# Shaping a nanobody against an elongation factor-like protein

A lone tryptophan, the only one in its chain, sits in a loop of our target, a translation elongation factor-like protein from the Terrabacteria group. It belongs to a binding site that mixes aliphatic side chains, charged residues and accessible backbone.

The target sequence, possibly a single domain of the protein: MEVEIGKVTHYYNHINVAVLKLNENLKLGDRIHILGHTTDFTQRVASLEVEHHTVVWVKPGDDVALKVIEPVREHDIVYRVVEETPEPHLA

The starting binder, a nanobody (VHH): EVQLVESGGGLVQPGRSLTLSCAASGFTVSNYIMGWYRQAPGKQRELVAAIAGGRTNYADSVKGRFTISRDNAKNSIYLQMNSLRPEDTALYYCAAIDQQRNRFYWGQGTQVTVSS

The two are predicted to dock like this:
């Protein structure tokens, strides 16, 4: 199950950072699905920055930067994946 | 090898206190964002508390009752939980977040049950 939370507004390809405009809350550890014409992948959120400061959660209204595992484009839609069980840790 | 081992969970009465511990190996806790998450059955996992860049952050539901701390000498983090309520009942997870590599590590969790 997925909830639409916002869209990609910019992408800095040399550092793999996407800037998002959000309509909903987002926190470190959420899974997001980014979907667009050329974009379709899911990742865990492991970085969040607002105005160049590391944060652990964000609310609607801020421009939010986060690192992405694959390229994205402006206007790609961002969904939060609703999880029912913990993900296995990566070790 | 990254490993996180939580301990300190248990069954306690409302109003009592517990201290959770998380021992880390394979990395240095001061180099990562460290946090405590919890998940009750049928609910989404929520971030309870985190240390990021030396700053502490808390969910509104636990502010004033819970305190996260870090002991770099023991490579560990702790969650002091005071004034526990039934709604604090959950499986509590230690997490380590490597922002540079975009990686998230979880422990296996420790159960906290708050019940009369």
């Amino acid at each position: 199950m997925e909830v639409e939370i916002g869209k990609v507004t910019h992408y800095y390809n040399h550092i793999n950072v996407a800037v998002l405009k959000l309509n909903e809350n987002l926190k470190l550890g959420d899974r997001i699905h980014i979907l667009g014409h050329t974009t379709d992948f899911t990742q865990r959120v492991a970085s969040l920055e607002v105005e160049h400061h590391t944060v652990v959660w964000v609310k609607p209204g801020d421009d939010v930067a986060l690192k992405v595992i694959e390229p994205v484009r402006e206007h790609d839609i961002v969904y939060r994946v609703v999880e029912e069980t913990p993900e296995p840790h990566l070790a | 090898e990254v490993q996180l081992v939580e301990s300190g969970g248990g069954l306690v009465q409302p109003g009592r206190s517990l201290t959770l511990s998380c021992a880390a190996s394979g990395f240095t806790v001061s180099n990562y964002i460290m946090g405590w998450y919890r998940q009750a059955p049928g609910k989404q996992r929520e971030l309870v508390a985190a240390i990021a860049g030396g700053r502490t952050n808390y969910a509104d539901s636990v502010k004033g009752r819970f305190t996260i701390s870090r002991d770099n000498a023991k490579n560990s983090i702790y969650l002091q939980m005071n004034s526990l309520r039934p709604e604090d009942t959950a499986l509590y997870y230690c997490a380590a977040i490597d922002q540079q590599r975009n990686r998230f590590y979880w422990g296996q969790g420790t159960q906290v049950t708050v019940s009369s």

All structures and changes in binding here come from computation, not experiment. Numbering runs sequentially along each chain and follows no antibody scheme.

At the start, the binder's framework residue Leu47 lies against the target's Lys27, Val56 and that tryptophan, Trp57. Binder Ile33, in CDR1, touches target Leu28, while CDR3 reaches across target Gly29, Arg44, Ala46 and Lys67. Each design is made from, and compared with, the best one so far, which we call the template.

## 1. Arg103Glu

Owing to Arg103Glu in CDR3, the complex is predicted to strengthen. Both side chains only graze target Ala46, and binder Ile97 loses its contact with target Leu28, so the contacts do not explain the gain. Removing a positive charge may help a loop that lies near the target's Arg44 and Lys67. This design becomes the template.

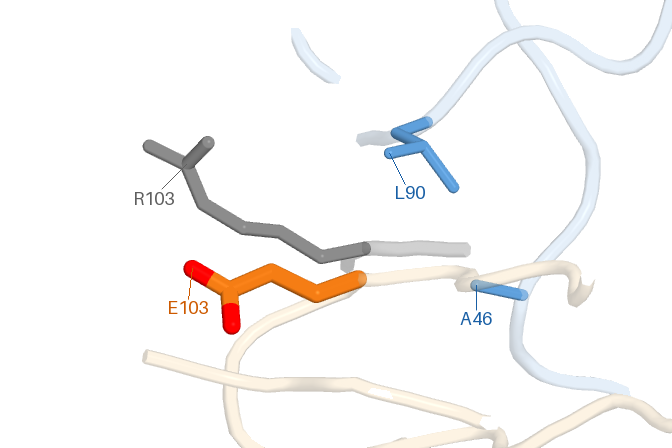
Arg103Glu beside target Ala46 and Leu90, with the old side chain in gray, the new one in orange and target residues in blue. The close-ups each come from a single predicted structure, whose polar contacts are dashed; only those that persist from model to model count as bonds in the text.

## 2. Gln100Glu and Phe104Val

If the binder takes on Gln100Glu and Phe104Val, both in CDR3, its complex is expected to form more readily. Position 100 gives up a backbone hydrogen bond to target Lys67. Val104 keeps the phenylalanine's contacts with target Gly29 and Arg44 but no longer reaches Leu28.

Elsewhere, binder Ile97 regains target Leu28, and binder Tyr37 and Tyr93 meet target Lys27 and Pro86, respectively. Binder Gln44 loses its hydrogen bond to target Glu83, and binder Gln99 leaves target Ser47. The smaller valine may let the surfaces settle differently, but neither substitution can be credited alone. Both are carried forward.

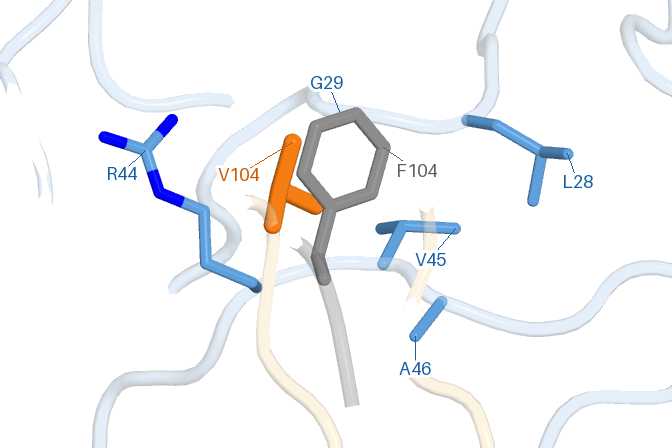
Phe104Val with target Leu28, Gly29, Arg44, Val45 and Ala46.

## 3. Gly54Asp

Our model suggests that Gly54Asp has little effect on recognition of the target. Neither residue makes a lasting contact from this CDR2 position, so the new carboxylate presumably has no partner. The template keeps glycine.

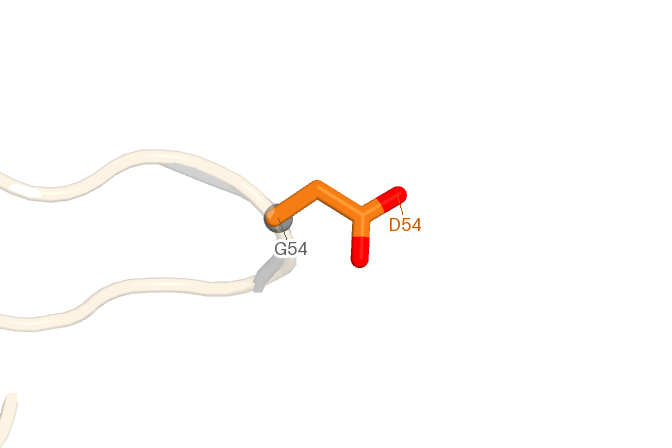
Gly54Asp, with no target residue near enough to be drawn.

## 4. Ala50Met

With Ala50Met in CDR2, the modelled complex weakens. Alanine rests against target Val56, and methionine keeps that contact while extending to Leu28. Added hydrophobic contact looks attractive, but the longer chain may crowd a space that suits a methyl group. Alanine stays.

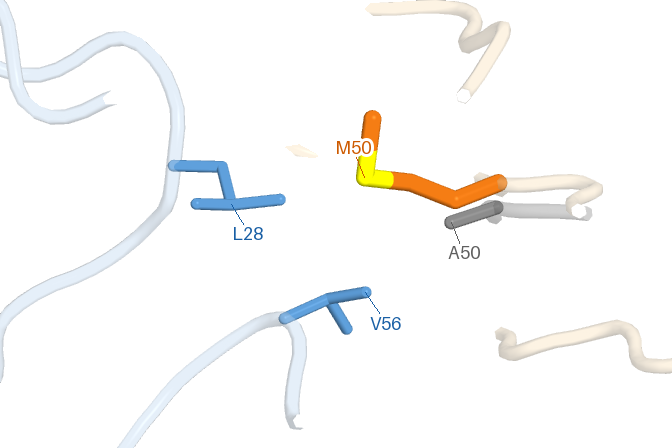
Ala50Met beside target Leu28 and Val56.

## 5. Asn102Asp

If the binder undergoes Asn102Asp, the complex is predicted to form far less readily. In CDR3, Asn102 hydrogen-bonds to the backbone of target Arg44 and leans on Ile69. The variant cannot be placed reliably, so we must reason from the template: aspartate lacks the amide's hydrogen-bond donor and would put a charge beside a hydrophobic side chain. The substitution is dropped.

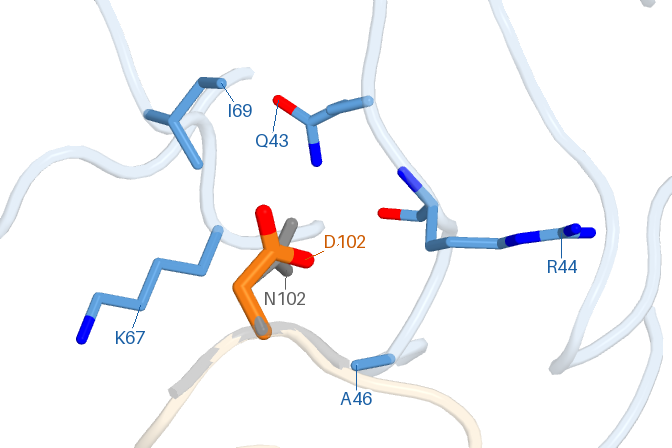
Asn102Asp laid onto the template's pose, with target Gln43, Arg44, Ala46, Lys67 and Ile69.

## 6. Ile33Val and Tyr105Asn

Our model suggests that Ile33Val with Tyr105Asn greatly hinders recognition. Shorter by one carbon, Val33 in CDR1 scarcely reaches target Leu28, against which isoleucine sits. In CDR3, Asn105 loses the tyrosine's contact with target His89, and framework Tyr93 also parts from target Pro86. Lost packing is a plausible cause, though we cannot divide it between the substitutions. Neither is kept.

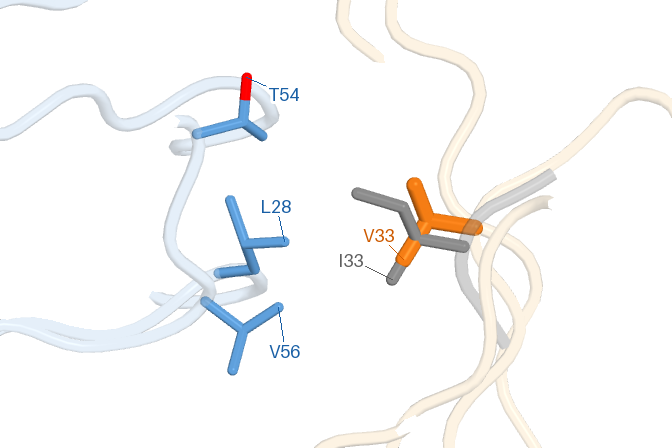
Ile33Val with target Leu28, Thr54 and Val56.

## 7. Glu103Tyr

Owing to Glu103Tyr, the predicted complex weakens sharply. Tyrosine, like glutamate, only brushes target Ala46, but the binder shifts on the target. Binder Asn102 loses its hydrogen bond to target Arg44, and binder Tyr93 leaves target Pro86. Accommodating the ring may therefore cost contacts elsewhere. Glu103 remains.

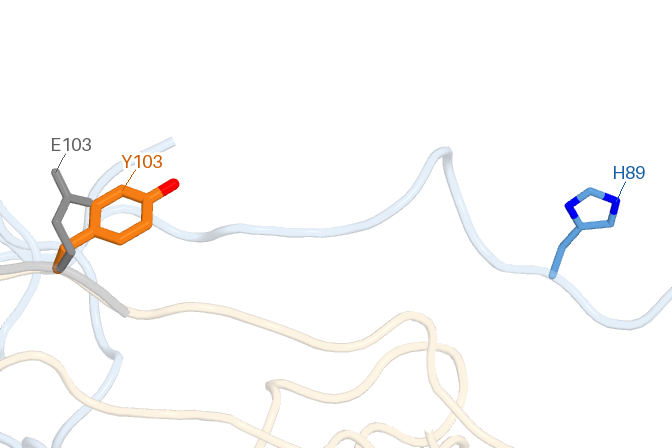
Glu103Tyr near target His89.

## 8. Ile97Trp and Glu103Leu

If CDR3 receives Ile97Trp and Glu103Leu, the complex is expected to form much less readily. In the template, Ile97 fits against target Leu28 and Ala46, whereas Glu103 hardly touches the target. No dependable arrangement emerges for the variant. The indole may be too large for the isoleucine's place, but the pair does not isolate that effect. The template is unchanged.

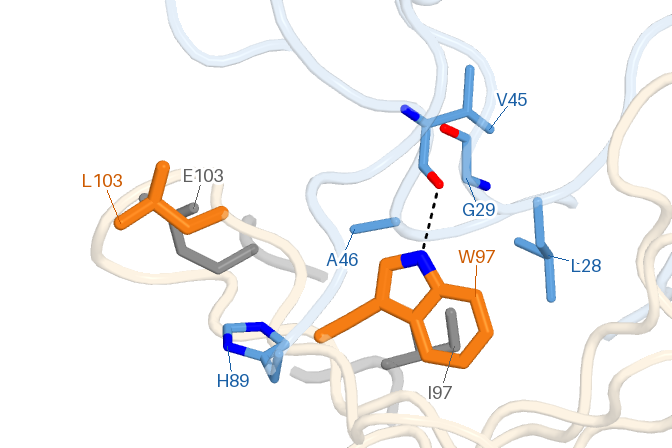
Ile97Trp and Glu103Leu with target Leu28, Gly29, Val45, Ala46 and His89.

## 9. Tyr58Ala

Our model suggests that Tyr58Ala leaves recognition about the same. This CDR2 position only skims target Trp57, with or without its ring, and binder Asn57 picks up contact with that tryptophan. An aromatic residue near another aromatic need not contribute much. The template retains tyrosine.

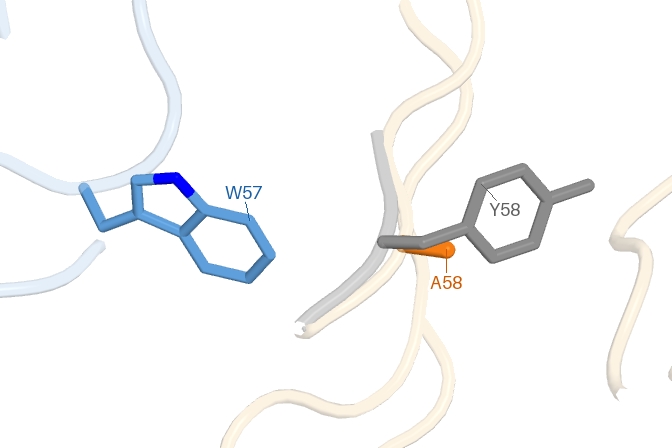
Tyr58Ala beside target Trp57.

## 10. Gln99Arg

With Gln99Arg in CDR3, the computed complex holds about as well as before. Glutamine's hydrogen bond to the backbone of target Ala46 gives way to arginine's contact with target Ser47. The exchange appears roughly even, and it is not adopted.

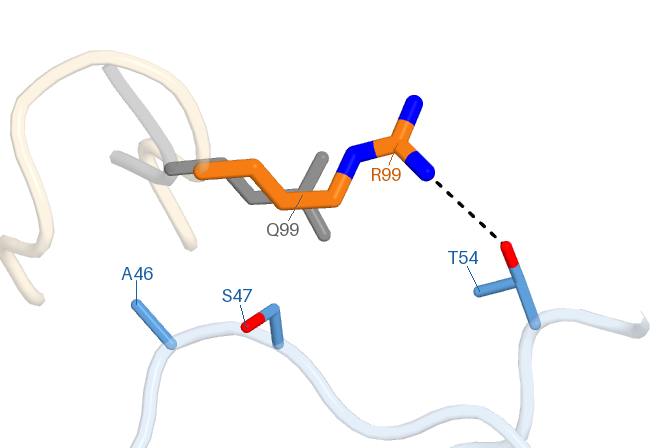
Gln99Arg with target Ala46, Ser47 and Thr54.

## 11. Ile97Leu

If the binder undergoes Ile97Leu, its complex is predicted to form far less readily. Isoleucine contacts target Leu28 and Ala46, while the leucine variant finds no convincing position on the target. These side chains share size and hydrophobicity but branch at different carbons, so shape seems to matter, either for packing or for the conformation of CDR3. Ile97 stays.

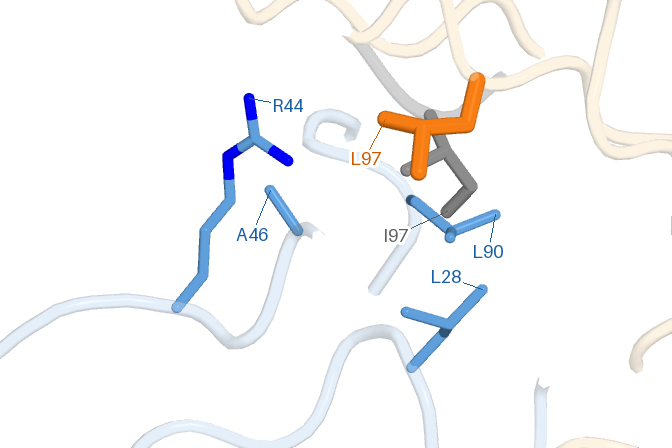
Ile97Leu with target Leu28, Arg44, Ala46 and Leu90.

## 12. Arg55Lys and Glu103Ile

Our model suggests that Arg55Lys with Glu103Ile makes little difference to recognition. In CDR2, lysine loses arginine's hydrogen bond to the backbone of target Thr54, while position 103 still only grazes target Ala46. Binder Glu100 gains a backbone hydrogen bond to target Lys67, but binder Gln99 and Asn102 lose their hydrogen bonds, and binder Val104 leaves target Arg44.

The contacts do not readily explain an even result. It does suggest that position 103 can do without a negative charge, at least in this pairing. Neither substitution is retained.

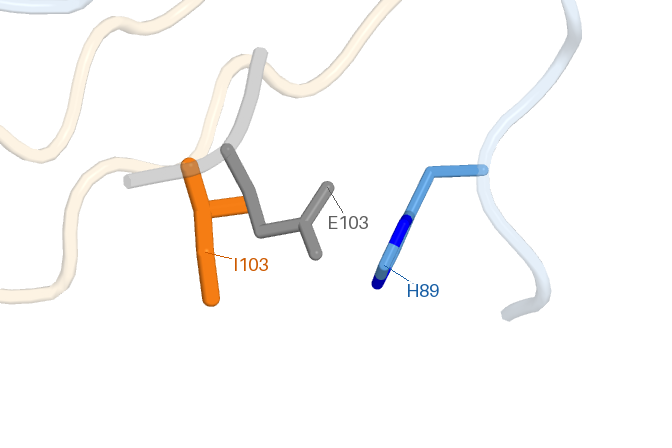
Glu103Ile near target His89.

## 13. Ala50Val

Owing to Ala50Val, the complex is predicted to weaken greatly. Both residues touch target Val56, so the contacts offer no explanation. Since methionine also fares worse than alanine, space is probably limited, and valine's branching close to the backbone may be especially hard to fit. The template keeps alanine.

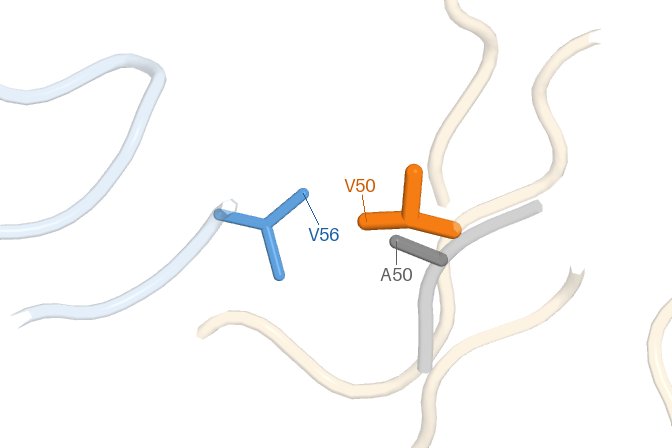
Ala50Val beside target Val56.

## 14. Tyr58Phe

If the binder carries Tyr58Phe, the complex is expected to form about as readily. Removing the hydroxyl leaves the same glancing approach to target Trp57. As with alanine here, the side chain seems to matter little, and the template stands.

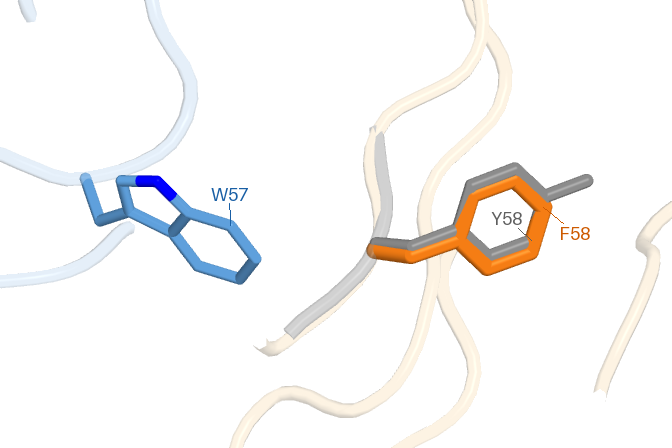
Tyr58Phe beside target Trp57.

## 15. Arg55Thr and Val104Glu

Our model suggests that Arg55Thr with Val104Glu severely hinders recognition. In the template, Arg55 hydrogen-bonds to the backbone of target Thr54, and Val104 lies against target Gly29 and Arg44. The variant's placement is too uncertain to assign contacts. Threonine may be too short for the bond, and glutamate may be costly to bury even near an arginine, so either or both could be responsible. Both are discarded.

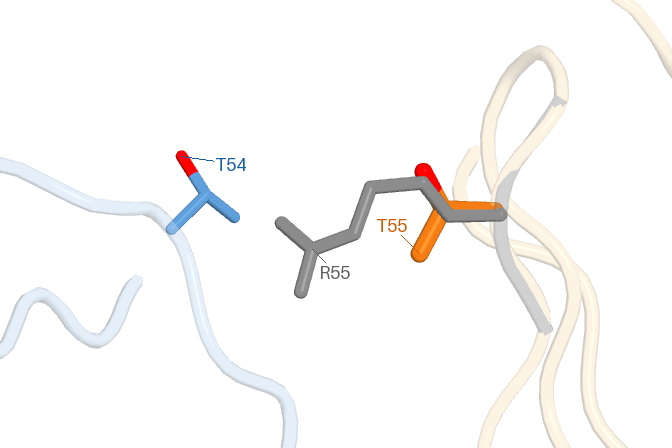
Arg55Thr laid onto the template's pose, beside target Thr54.

## 16. Asn102Val

With Asn102Val, the modelled complex strengthens. Valine gives up the hydrogen bond to target Arg44, keeps contact with Ile69 and adds Ala46 and Lys67. Binder Glu100 gains a backbone hydrogen bond to target Lys67, while binder Gln99 loses its bond to target Ala46.

The target's alanine, isoleucine and lysine methylenes offer a largely nonpolar patch, which could explain why valine improves on asparagine while aspartate does so poorly. This design becomes the template.

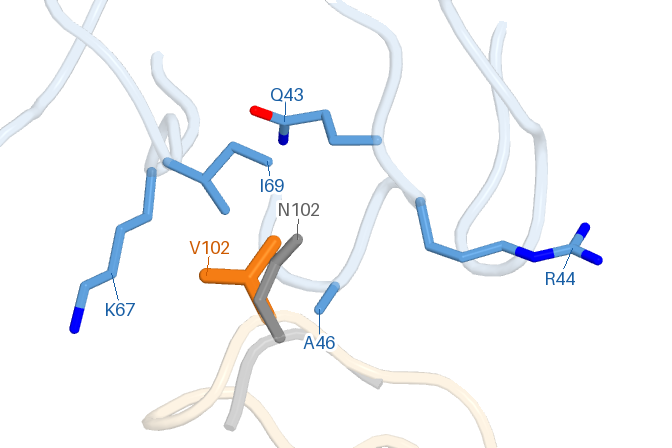
Asn102Val with target Gln43, Arg44, Ala46, Lys67 and Ile69.

## 17. Val104Tyr

If the binder undergoes Val104Tyr, the complex is predicted to form much less readily. Valine in this template rests on target Arg44. Tyrosine also touches target Gly29, Val45 and Ala46, and hydrogen-bonds to the backbone of Gly29 and Val45.

However, the binder moves. Its Gln44 and Gln99 gain contacts with target Glu83 and Ser47, respectively, and its Arg45 escapes the like charge of target Arg44, but its Tyr37 and Arg45 both lose their hold on target Lys27. The gains apparently fail to repay that displacement, and Val104 stays.

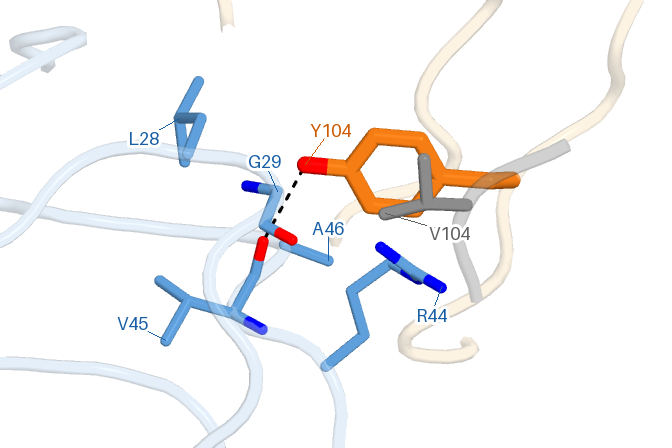
Val104Tyr with target Leu28, Gly29, Arg44, Val45 and Ala46.

## 18. Gln99Arg

Our model suggests that Gln99Arg, now alongside Val102, hardly affects recognition. Both side chains make only marginal contact with target Ala46, Ser47 and Lys67, consistent with a peripheral position. Glutamine is kept.

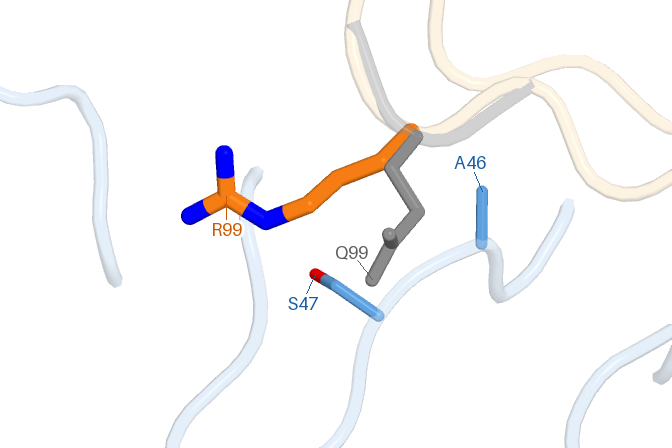
Gln99Arg with target Ala46 and Ser47.

## What this target wants from a binder

The best design overall is design 16, which carries Gln100Glu, Asn102Val, Arg103Glu and Phe104Val. It is predicted to bind far better than the starting nanobody, and its interface is modelled with confidence.

Its sequence: EVQLVESGGGLVQPGRSLTLSCAASGFTVSNYIMGWYRQAPGKQRELVAAIAGGRTNYADSVKGRFTISRDNAKNSIYLQMNSLRPEDTALYYCAAIDQERVEVYWGQGTQVTVSS

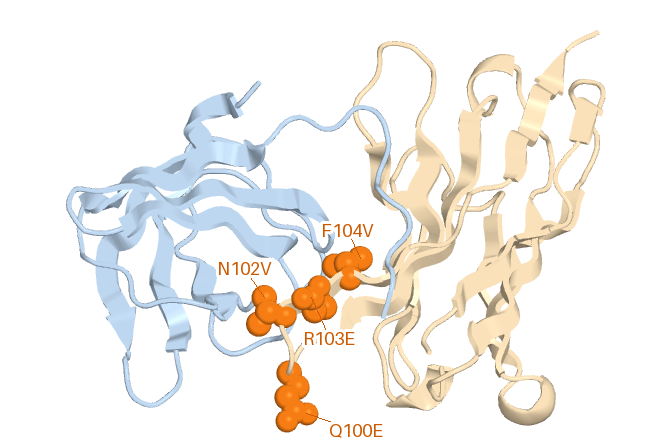
The whole final complex, with the target in pale blue, the binder in pale orange and side chains that differ from the start as orange spheres.

The binder's framework carries much of the predicted interface. Tyr37 and Arg45 hydrogen-bond to the target's Lys27–Leu28 segment, and Arg45 forms a salt bridge with target Glu83. Binder Leu47 covers target Lys27, Val56 and Trp57, while binder Tyr93 and Trp106 meet target Pro86. These positions are never varied, so their importance is inferred from structure alone.

In the CDRs, the predictions favor compact, closely fitting nonpolar side chains: isoleucine at 97 against target Leu28 and Ala46, valine at 102 against target Ala46, Lys67 and Ile69, and alanine at 50 near target Val56. Binder Val104, Ile33 and Tyr105 also look worth keeping, although the evidence comes mostly from paired substitutions. At 103, glutamate is favored over arginine. Binder positions 54, 58 and 99 tolerate the changes tried.

The predictions disfavor enlarging position 50, altering the branching at 97, placing aspartate at 102, and putting tyrosine at 103 or 104. Above all, they favor side chains that fit the existing pose over larger ones that add contacts but displace the binder.